Mutating a minibinder against an L,D-transpeptidase

The surface covered by this binder lay on an L,D-transpeptidase from Hyphomicrobiales. It consisted of a short helical stretch with two exposed alanines, and neighbouring loops rich in arginine and acidic residues. The binder was a 63-residue miniprotein that faced this surface mainly with three strands.

Target sequence, possibly one domain of the protein: MTQVTIEIILPSDRRHYGTLALIEDTGALLAGPFIAYGKADNAKAASEGNRIRDPLLEWGDTPNGEYAVSSIVKTGDETDYPARSYGPEAALTIDPVSGPALTAKENGRNGIYIHSGQCREDGSLRPTFGCVRLSNEDMSAVLHALRSVSGVQDSCAIPTASLFVRVRPPEEEAVL

Starting binder: MSLEIYFEVMLELDANGEEVLVVDFSAKYEGEFYSERVIVPADSSLIEIQIEILKTLKKLIEQ

Predicted starting complex, target first:
């Protein structure tokens, strides 16, 4: 399987949307950009003692950094990952490798996913408990592209060893 | 009965180019979590924003 990077660009102010794209090791765009959301739910974060949504701590916004995809898990109403919260098909489990994400893992943070789920009534993306969220349609497109590149029919059969994730700010926010 | 409400306000432009306040709120009510957006006029007061949040939350709880 060709190496694929899932490039996620999230504004420092996580209240705003970012983007997610699938990029081959050649630089070719396989899919996207899709709208992505990396903001943690304020009520959940506060209830767990992380009122400011500090990304280095559990229940905070999604940390910047590099991740490996460690597994792809089935989601849906007959699973432990209900469709309303995780989408109807599958979620990617991502494991910090470097940068602030690794610091967060060293602080005890875990359970970071890329997934979808039901949008708000106006069609906008809901916050998560610290994950990266796409719309159901866009997550379906992501999984389709990954199945196509890997030659499998089942999203949970996608090999993950060649999948990498990078979460970074937009270049226009690159300051000292 | 416990109720915790959190919200954030952003100034944005609507489809007509007019300023509006986008209010993202989340709430914990009796162990359940709710989140939604409300759009209010740009000159809305804090009290008016809170009223709209509570109206929307009441609707969500009653669904």
């Amino acid at each position: 399987m060709t190496q694929v990077t899932i490039e996620i660009i999230l504004p420092s102010d996580r209240r705003h949307y970012g983007t997610l794209a699938l990029i081959e090791d050649t630089g070719a765009l396989l899919a996207g950009p899709f709208i992505a959301y990396g903001k943690a739910d304020n009520a959940k974060a506060a209830s767990e003692g992380n009122r400011i949504r500090d990304p280095l701590l559990e229940w905070g916004d999604t940390p910047n950094g590099e991740y490996a995809v460690s597994s792809i898990v089935k989601t849906g109403d007959e699973t432990d990952y209900p469709a309303r919260s995780y989408g109807p098909e599958a979620a990617l489990t991502i494991d910090p490798v470097s940068g602030p994400a690794l610091t967060a893992k060293e602080n005890g943070r875990n359970g970071i996913y890329i997934h979808s789920g039901q949008c708000r009534e106006d069609g906008s993306l809901r916050p998560t408990f610290g994950c990266v969220r796409l719309s159901n349609e866009d997550m379906s497109a992501v999984l389709h592209a990954l199945r196509s590149v890997s030659g499998v029919q089942d999203s949970c059969a996608i090999p993950t060893a060649s999948l990498f994730v990078r979460v970074r700010p937009p270049e226009e926010e690159a300051v000292l | 009965m416990s109720l915790e409400i959190y919200f954030e306000v952003m100034l944005e432009l609507d489809a007509n180019g007019e300023e509006v306040l986008v209010v993202d709120f989340s709430a914990k009510y009796e162990g359940e979590f709710y989140s939604e957006r409300v759009i209010v006029p740009a000159d809305s007061s804090l009290i008016e924003i809170q009223i709209e949040i509570l109206k929307t939350l009441k609707k969500l709880i009653e669904q």

All structures and binding outcomes here were predicted by computer, and none was measured.

In the starting model, binder Tyr6, Ser26 and Phe33 gathered around Ala43 of the target helix, while binder Glu8 and Met10 rested against target Arg15. Binder Asp24, Glu36, Arg37 and Lys59 met the target loop running from Arg120 to Ser124. Each step mutated the working design, meaning the best binder so far, and was compared with it.

1. The p.Ser26His variant was predicted to bind less tightly than the working design. Ser26, on the binder's second strand, had hydrogen-bonded to the backbone of target Ala43, whereas the histidine variant could not be placed reliably on the target. A ring may be too bulky so close to the target's main chain. Serine stayed.

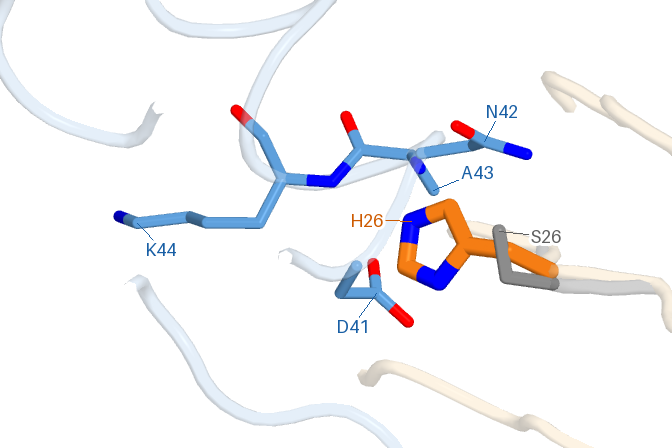
Binder p.Ser26His is laid onto the earlier pose, with the old side chain gray, the new one orange, and target Asp41, Asn42, Ala43 and Lys44 blue. Dashes in these pictures mark polar contacts in a single prediction; some don't hold up in repeat predictions, and the text doesn't count them.

2. The p.Glu8Thr mutation was flagged by the prediction as probably loosening binding. Glu8, on the binder's first strand, had lain against target Arg15 and formed a salt bridge, a pairing of opposite charges, with target Arg53. Short, neutral threonine cannot make that bridge, but without a dependable model of the complex the cause remained open. The mutation was dropped.

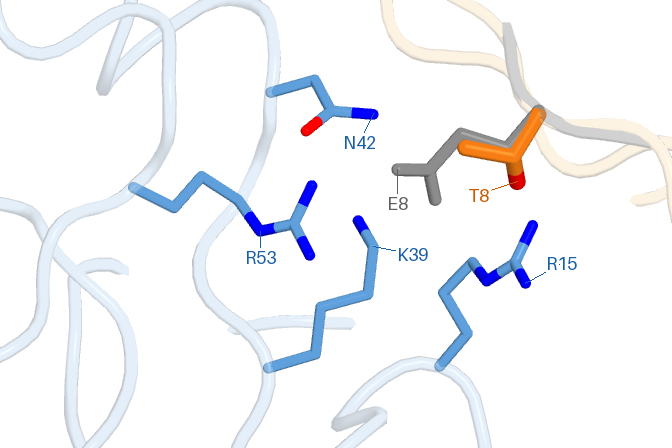
Binder p.Glu8Thr is overlaid on the earlier pose beside target Arg15, Lys39, Asn42 and Arg53.

3. The computed verdict on p.Tyr6Lys with p.Arg37Gln was reduced binding. Binder Tyr6, on the first strand, had covered target Asn42, Ala43 and Ala46. Binder Arg37, on the third, had touched target Arg120 and Ser124 and paired with Asp122. No clear binding arrangement emerged. Losing either the aromatic packing or the salt bridge could have been responsible, and neither mutation was kept.

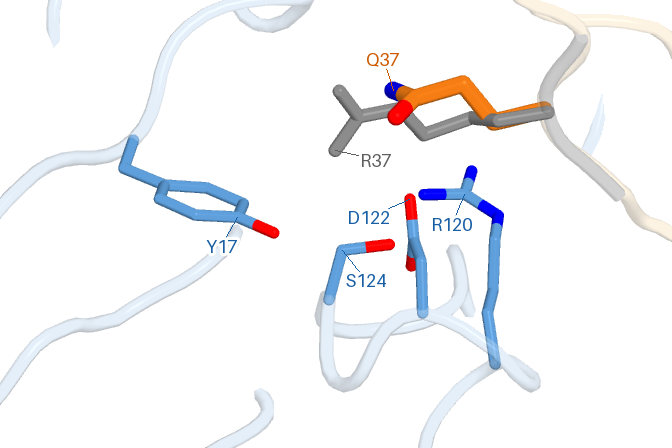
Binder p.Arg37Gln is overlaid on the earlier pose near target Tyr17, Arg120, Asp122 and Ser124.

4. Modelling placed p.Ser35Ala below the working design. Ser35, on the binder's third strand, had only grazed target Asp41, Arg126 and Pro127, yet removing its hydroxyl left the binder's position uncertain. Such light contacts explained little, although a polar group may suit these charged surroundings better than a methyl. Alanine was rejected.

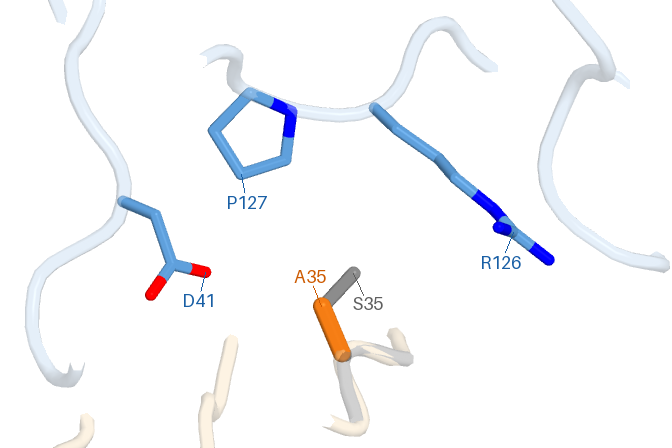
Binder p.Ser35Ala is superimposed on the earlier pose with target Asp41, Arg126 and Pro127.

5. With p.Glu8Val, the binder was expected to rank alongside the working design. The pose shifted, and valine lay against target Asn42 where glutamate had engaged Arg15 and Arg53. Binder Tyr6 traded target Asn42 and Ala46 for Ser47, and binder Met10 left target Arg15. Binder Asp24 gained a hydrogen bond to target Asn42, and binder Glu32 reached target Pro82. These gains may have offset the losses, but valine was not carried forward.

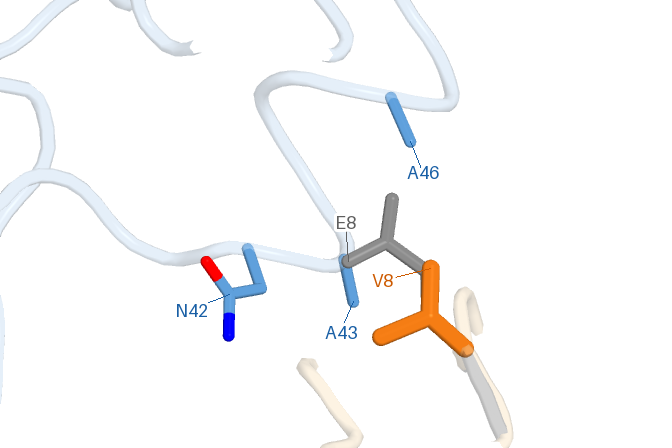
Binder p.Glu8Val appears near target Asn42, Ala43 and Ala46, with the old binder laid onto the new pose.

6. The variant combining p.Glu36Tyr and p.Arg37Glu was predicted to bind less tightly. On the third strand, binder Glu36 had touched target Arg120 and hydrogen-bonded to the backbone of Glu121, while binder Arg37 had paired with target Asp122. The variant yielded no trustworthy pose. An acid at position 37 might repel Asp122, but its effect could not be separated from the tyrosine's. Both were discarded.

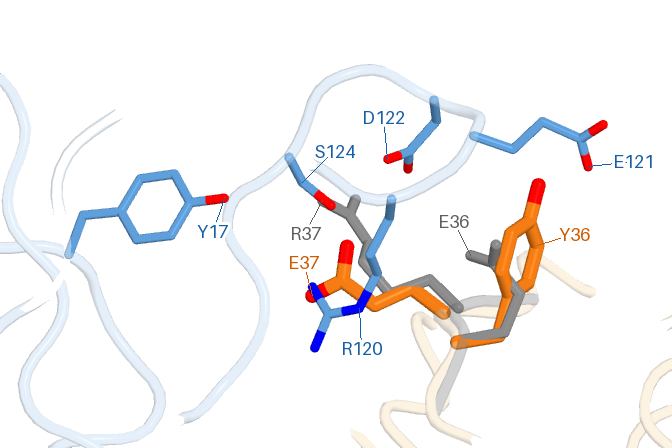
Binder p.Glu36Tyr and p.Arg37Glu are overlaid on the earlier pose near target Arg120, Glu121, Asp122 and Ser124.

7. In the prediction, p.Ala15Pro was probably indistinguishable from the working design. Neither residue at this binder loop position made lasting contact with the target. Proline restricts the backbone, which the loop apparently tolerated without benefit, so alanine remained.

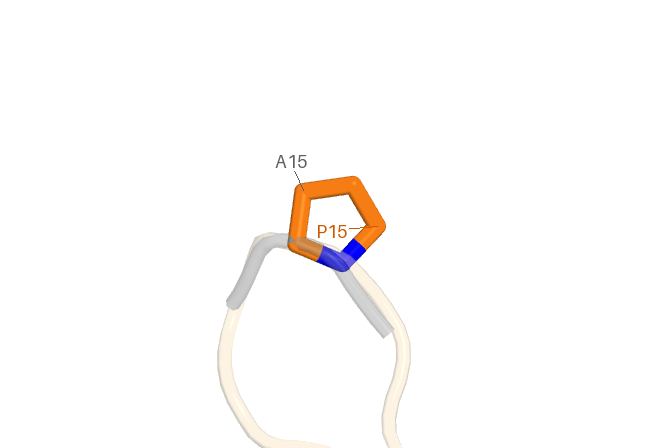
Binder p.Ala15Pro is shown with no target residue close enough to draw.

8. For p.Glu8Lys, the modelled verdict was reduced binding. Glutamate's contacts with target Arg15 and Arg53 gave way to a complex too uncertain to interpret. Lysine would bring a positive charge toward those arginines and target Lys39, making repulsion a plausible cause. The working design was unchanged.

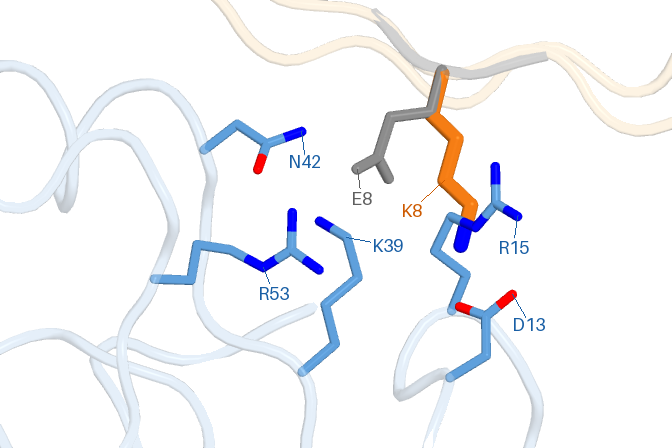
Binder p.Glu8Lys is superimposed on the earlier pose among target Asp13, Arg15, Lys39, Asn42 and Arg53.

9. Computation put p.Phe33Tyr level with the working design. On the binder's third strand, tyrosine preserved phenylalanine's packing against target Ala43 and Lys44 and added a hydrogen bond to target Ser47, as did binder Lys28. Exposed hydrogen bonds often merely replace bonds to water, which may explain the lack of gain. Phenylalanine was retained.

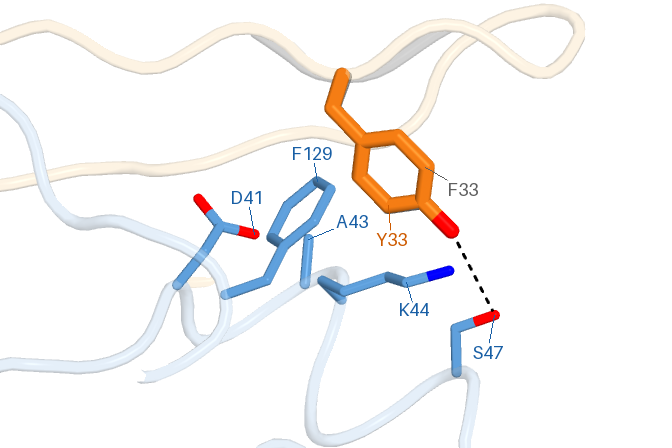
Binder p.Phe33Tyr is shown with target Asp41, Ala43, Lys44, Ser47 and Phe129.

10. With p.Leu13Lys and p.Phe25Trp, predicted binding likely matched that of the working design. These positions, on the binder's first and second strands, had no persistent target contact before or after mutation. That was consistent with a neutral result, and the pair was set aside.

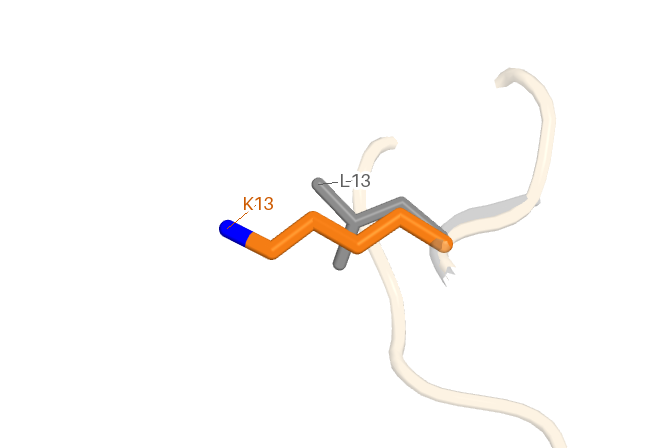
Binder p.Leu13Lys is shown without target residues, none being near enough to draw.

11. The p.Thr56Lys variant was predicted to bind far more tightly than the working design. Thr56, on the binder's helix, had made no steady contact, whereas lysine formed a salt bridge with target Glu121. Its length and positive charge probably let it reach an acid that threonine could not. Packing also changed: binder Asp24 and Glu36 settled against target Arg120 and Glu121 respectively, while binder Met10 and Arg37 eased off target Arg15 and Arg120. This variant became the working design.

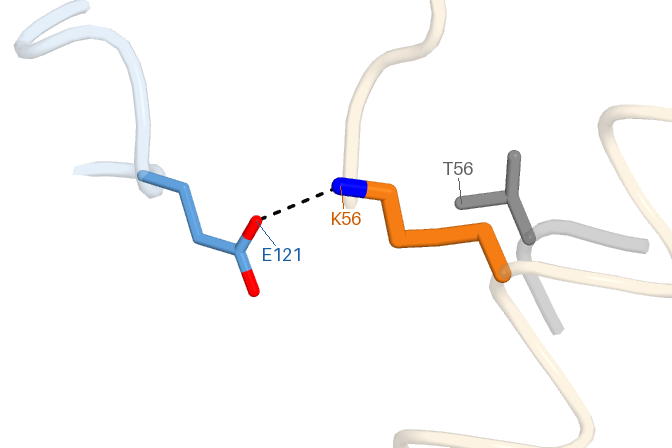
Binder p.Thr56Lys is shown with target Glu121.

12. The pair p.Ser26Asn and p.Lys56Asn was flagged as probably much looser in the model. Binder Ser26 had bonded to the backbone of target Ala43, and binder Lys56 had paired with target Glu121. The double mutant found no convincing placement. Asparagine lacks lysine's charge and reach and is larger than serine, so either site could have contributed. Neither mutation was adopted.

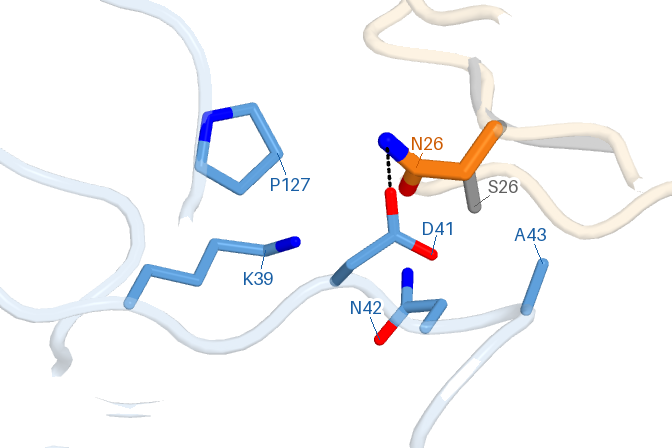
Binder p.Ser26Asn is shown near target Lys39, Asp41, Asn42, Ala43 and Pro127.

13. The computed verdict on p.Phe33Gln with p.Arg37Tyr was greatly reduced binding. In the working design, binder Phe33 lay against target Ala43, Lys44 and Ser47, while binder Arg37 paired with target Asp122 and hydrogen-bonded to Ser124. The variant's contacts could not be established. Loss of the ring at 33, the charge at 37, or both may have mattered, and the pair was dropped.

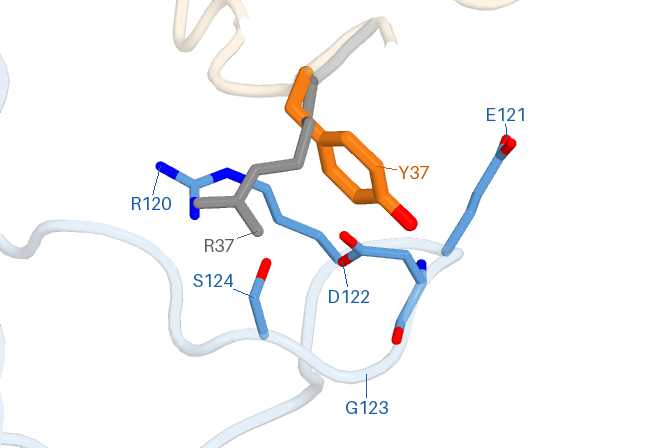
Binder p.Arg37Tyr is overlaid on the earlier pose beside target residues Arg120 through Ser124.

14. Modelling placed p.Asp24Glu far below the working design. On the binder's second strand, glutamate kept aspartate's packing and salt bridge with target Arg120 and added a hydrogen bond to target Tyr37. Binder Arg37 gained packing against target Arg120, while binder Phe33 lost touch with target Ser47. These contacts did not explain so large a fall, though the extra methylene may have strained the fit. Aspartate stayed.

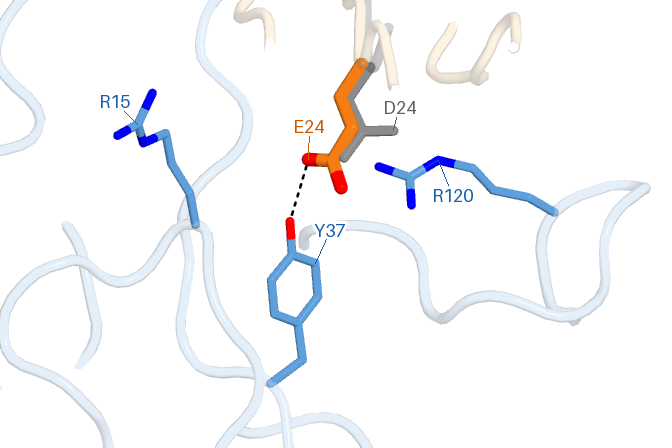
Binder p.Asp24Glu is shown with target Arg15, Tyr37 and Arg120.

15. With p.Ser35Asp, the binder was expected to rank above the working design. Serine had by now been resting against target Pro127, and aspartate kept that contact while adding a salt bridge to target Arg120. The attraction apparently outweighed the like charge of nearby target Asp41. Together with the alanine result, this suggested a site suited to a polar, preferably acidic, residue. Asp35 joined Lys56 in the working design.

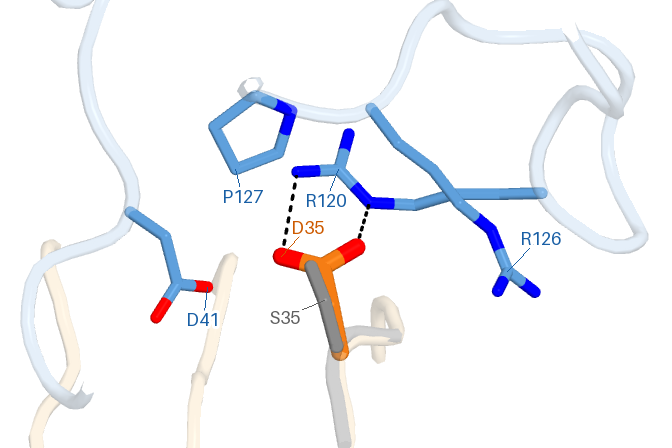
Binder p.Ser35Asp is shown among target Asp41, Arg120, Arg126 and Pro127.

16. The variant carrying p.Glu8Asp and p.Leu13Lys was predicted to bind more tightly. In the working design, binder Glu8 touched target Arg15, hydrogen-bonded to Asn42 and bridged to Lys39 and Arg53. The shorter aspartate kept all but the Arg53 bridge, and binder position 13 still made no stable contact. Elsewhere, the backbone of binder Val9 gained a hydrogen bond to target Arg15, and binder Asp35 gained packing and a salt bridge with target Arg126. A shorter acid may have let the strands seat better, but neither mutation was tested alone. Both were carried forward.

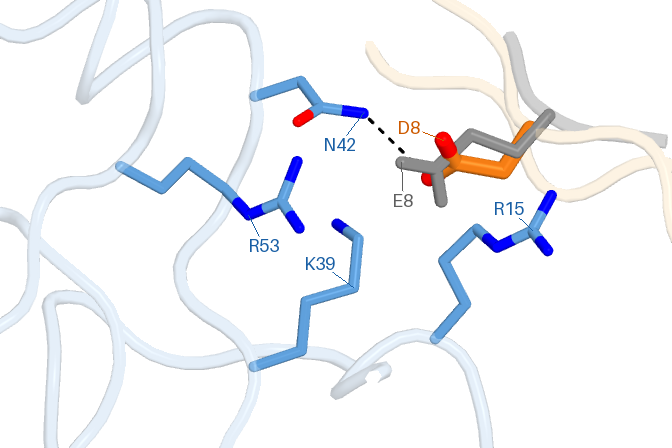
Binder p.Glu8Asp is shown with target Arg15, Lys39, Asn42 and Arg53.

17. The prediction flagged p.Glu36Val as probably much looser than the working design. Binder Glu36 had lain against target Arg120 and Glu121, bonded to the latter's backbone despite their like charges, and paired with target Arg126. Valine merely brushed Arg120. Binder Asp35 also lost target Arg126, and binder Asp24 lost its packing against Arg120. New contacts from binder Ser26, Arg37 and Lys59, to target Asp41, Arg120 and Glu121 respectively, evidently did not compensate. A short nonpolar side chain probably could not sustain this polar network, so glutamate stayed.

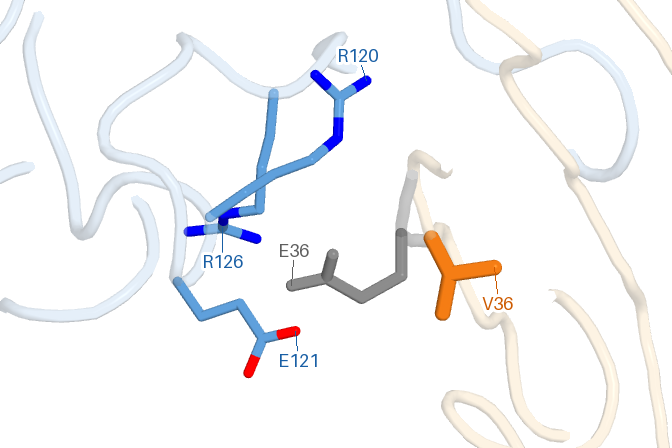
Binder p.Glu36Val is shown with target Arg120, Glu121 and Arg126.

The best design overall came from step 16 and carried p.Glu8Asp, p.Leu13Lys, p.Ser35Asp and p.Thr56Lys. It was predicted to bind far better than the starting binder, with a confidently modelled interface.

Final binder: MSLEIYFDVMLEKDANGEEVLVVDFSAKYEGEFYDERVIVPADSSLIEIQIEILKKLKKLIEQ

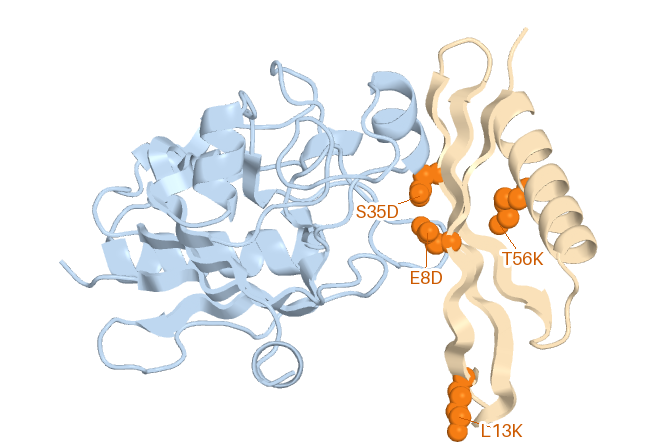
The whole final complex is shown with the target pale blue, the binder pale orange, and side chains that differ from the start as orange spheres.

On this target, the predictions favored a binder that matched the charges of the loop from Arg120 to Pro127. Binder Asp24, Asp35 and Glu36 engaged its arginines, while binder Lys56 and Arg37 paired with its acids, Glu121 and Asp122. The long, positive side chain at 56 gave the largest predicted gain. Against the target helix, the favored design kept a small hydrogen-bonding serine at 26 and aromatic rings at 6 and 33, although those rings, like Arg37, were removed only in double mutants. Near target Arg15 and Lys39, it carried aspartate at 8, supported by the Val9 backbone and Met10.

The predictions argued against lengthening the acid at binder position 24, or placing histidine at 26, alanine at 35, valine at 36, or lysine or threonine at 8. Mutations confined to positions away from the interface made no clear difference, and extra hydrogen bonds did not ensure a gain. The models favored charged side chains of suitable length, set opposite complementary charges on the target.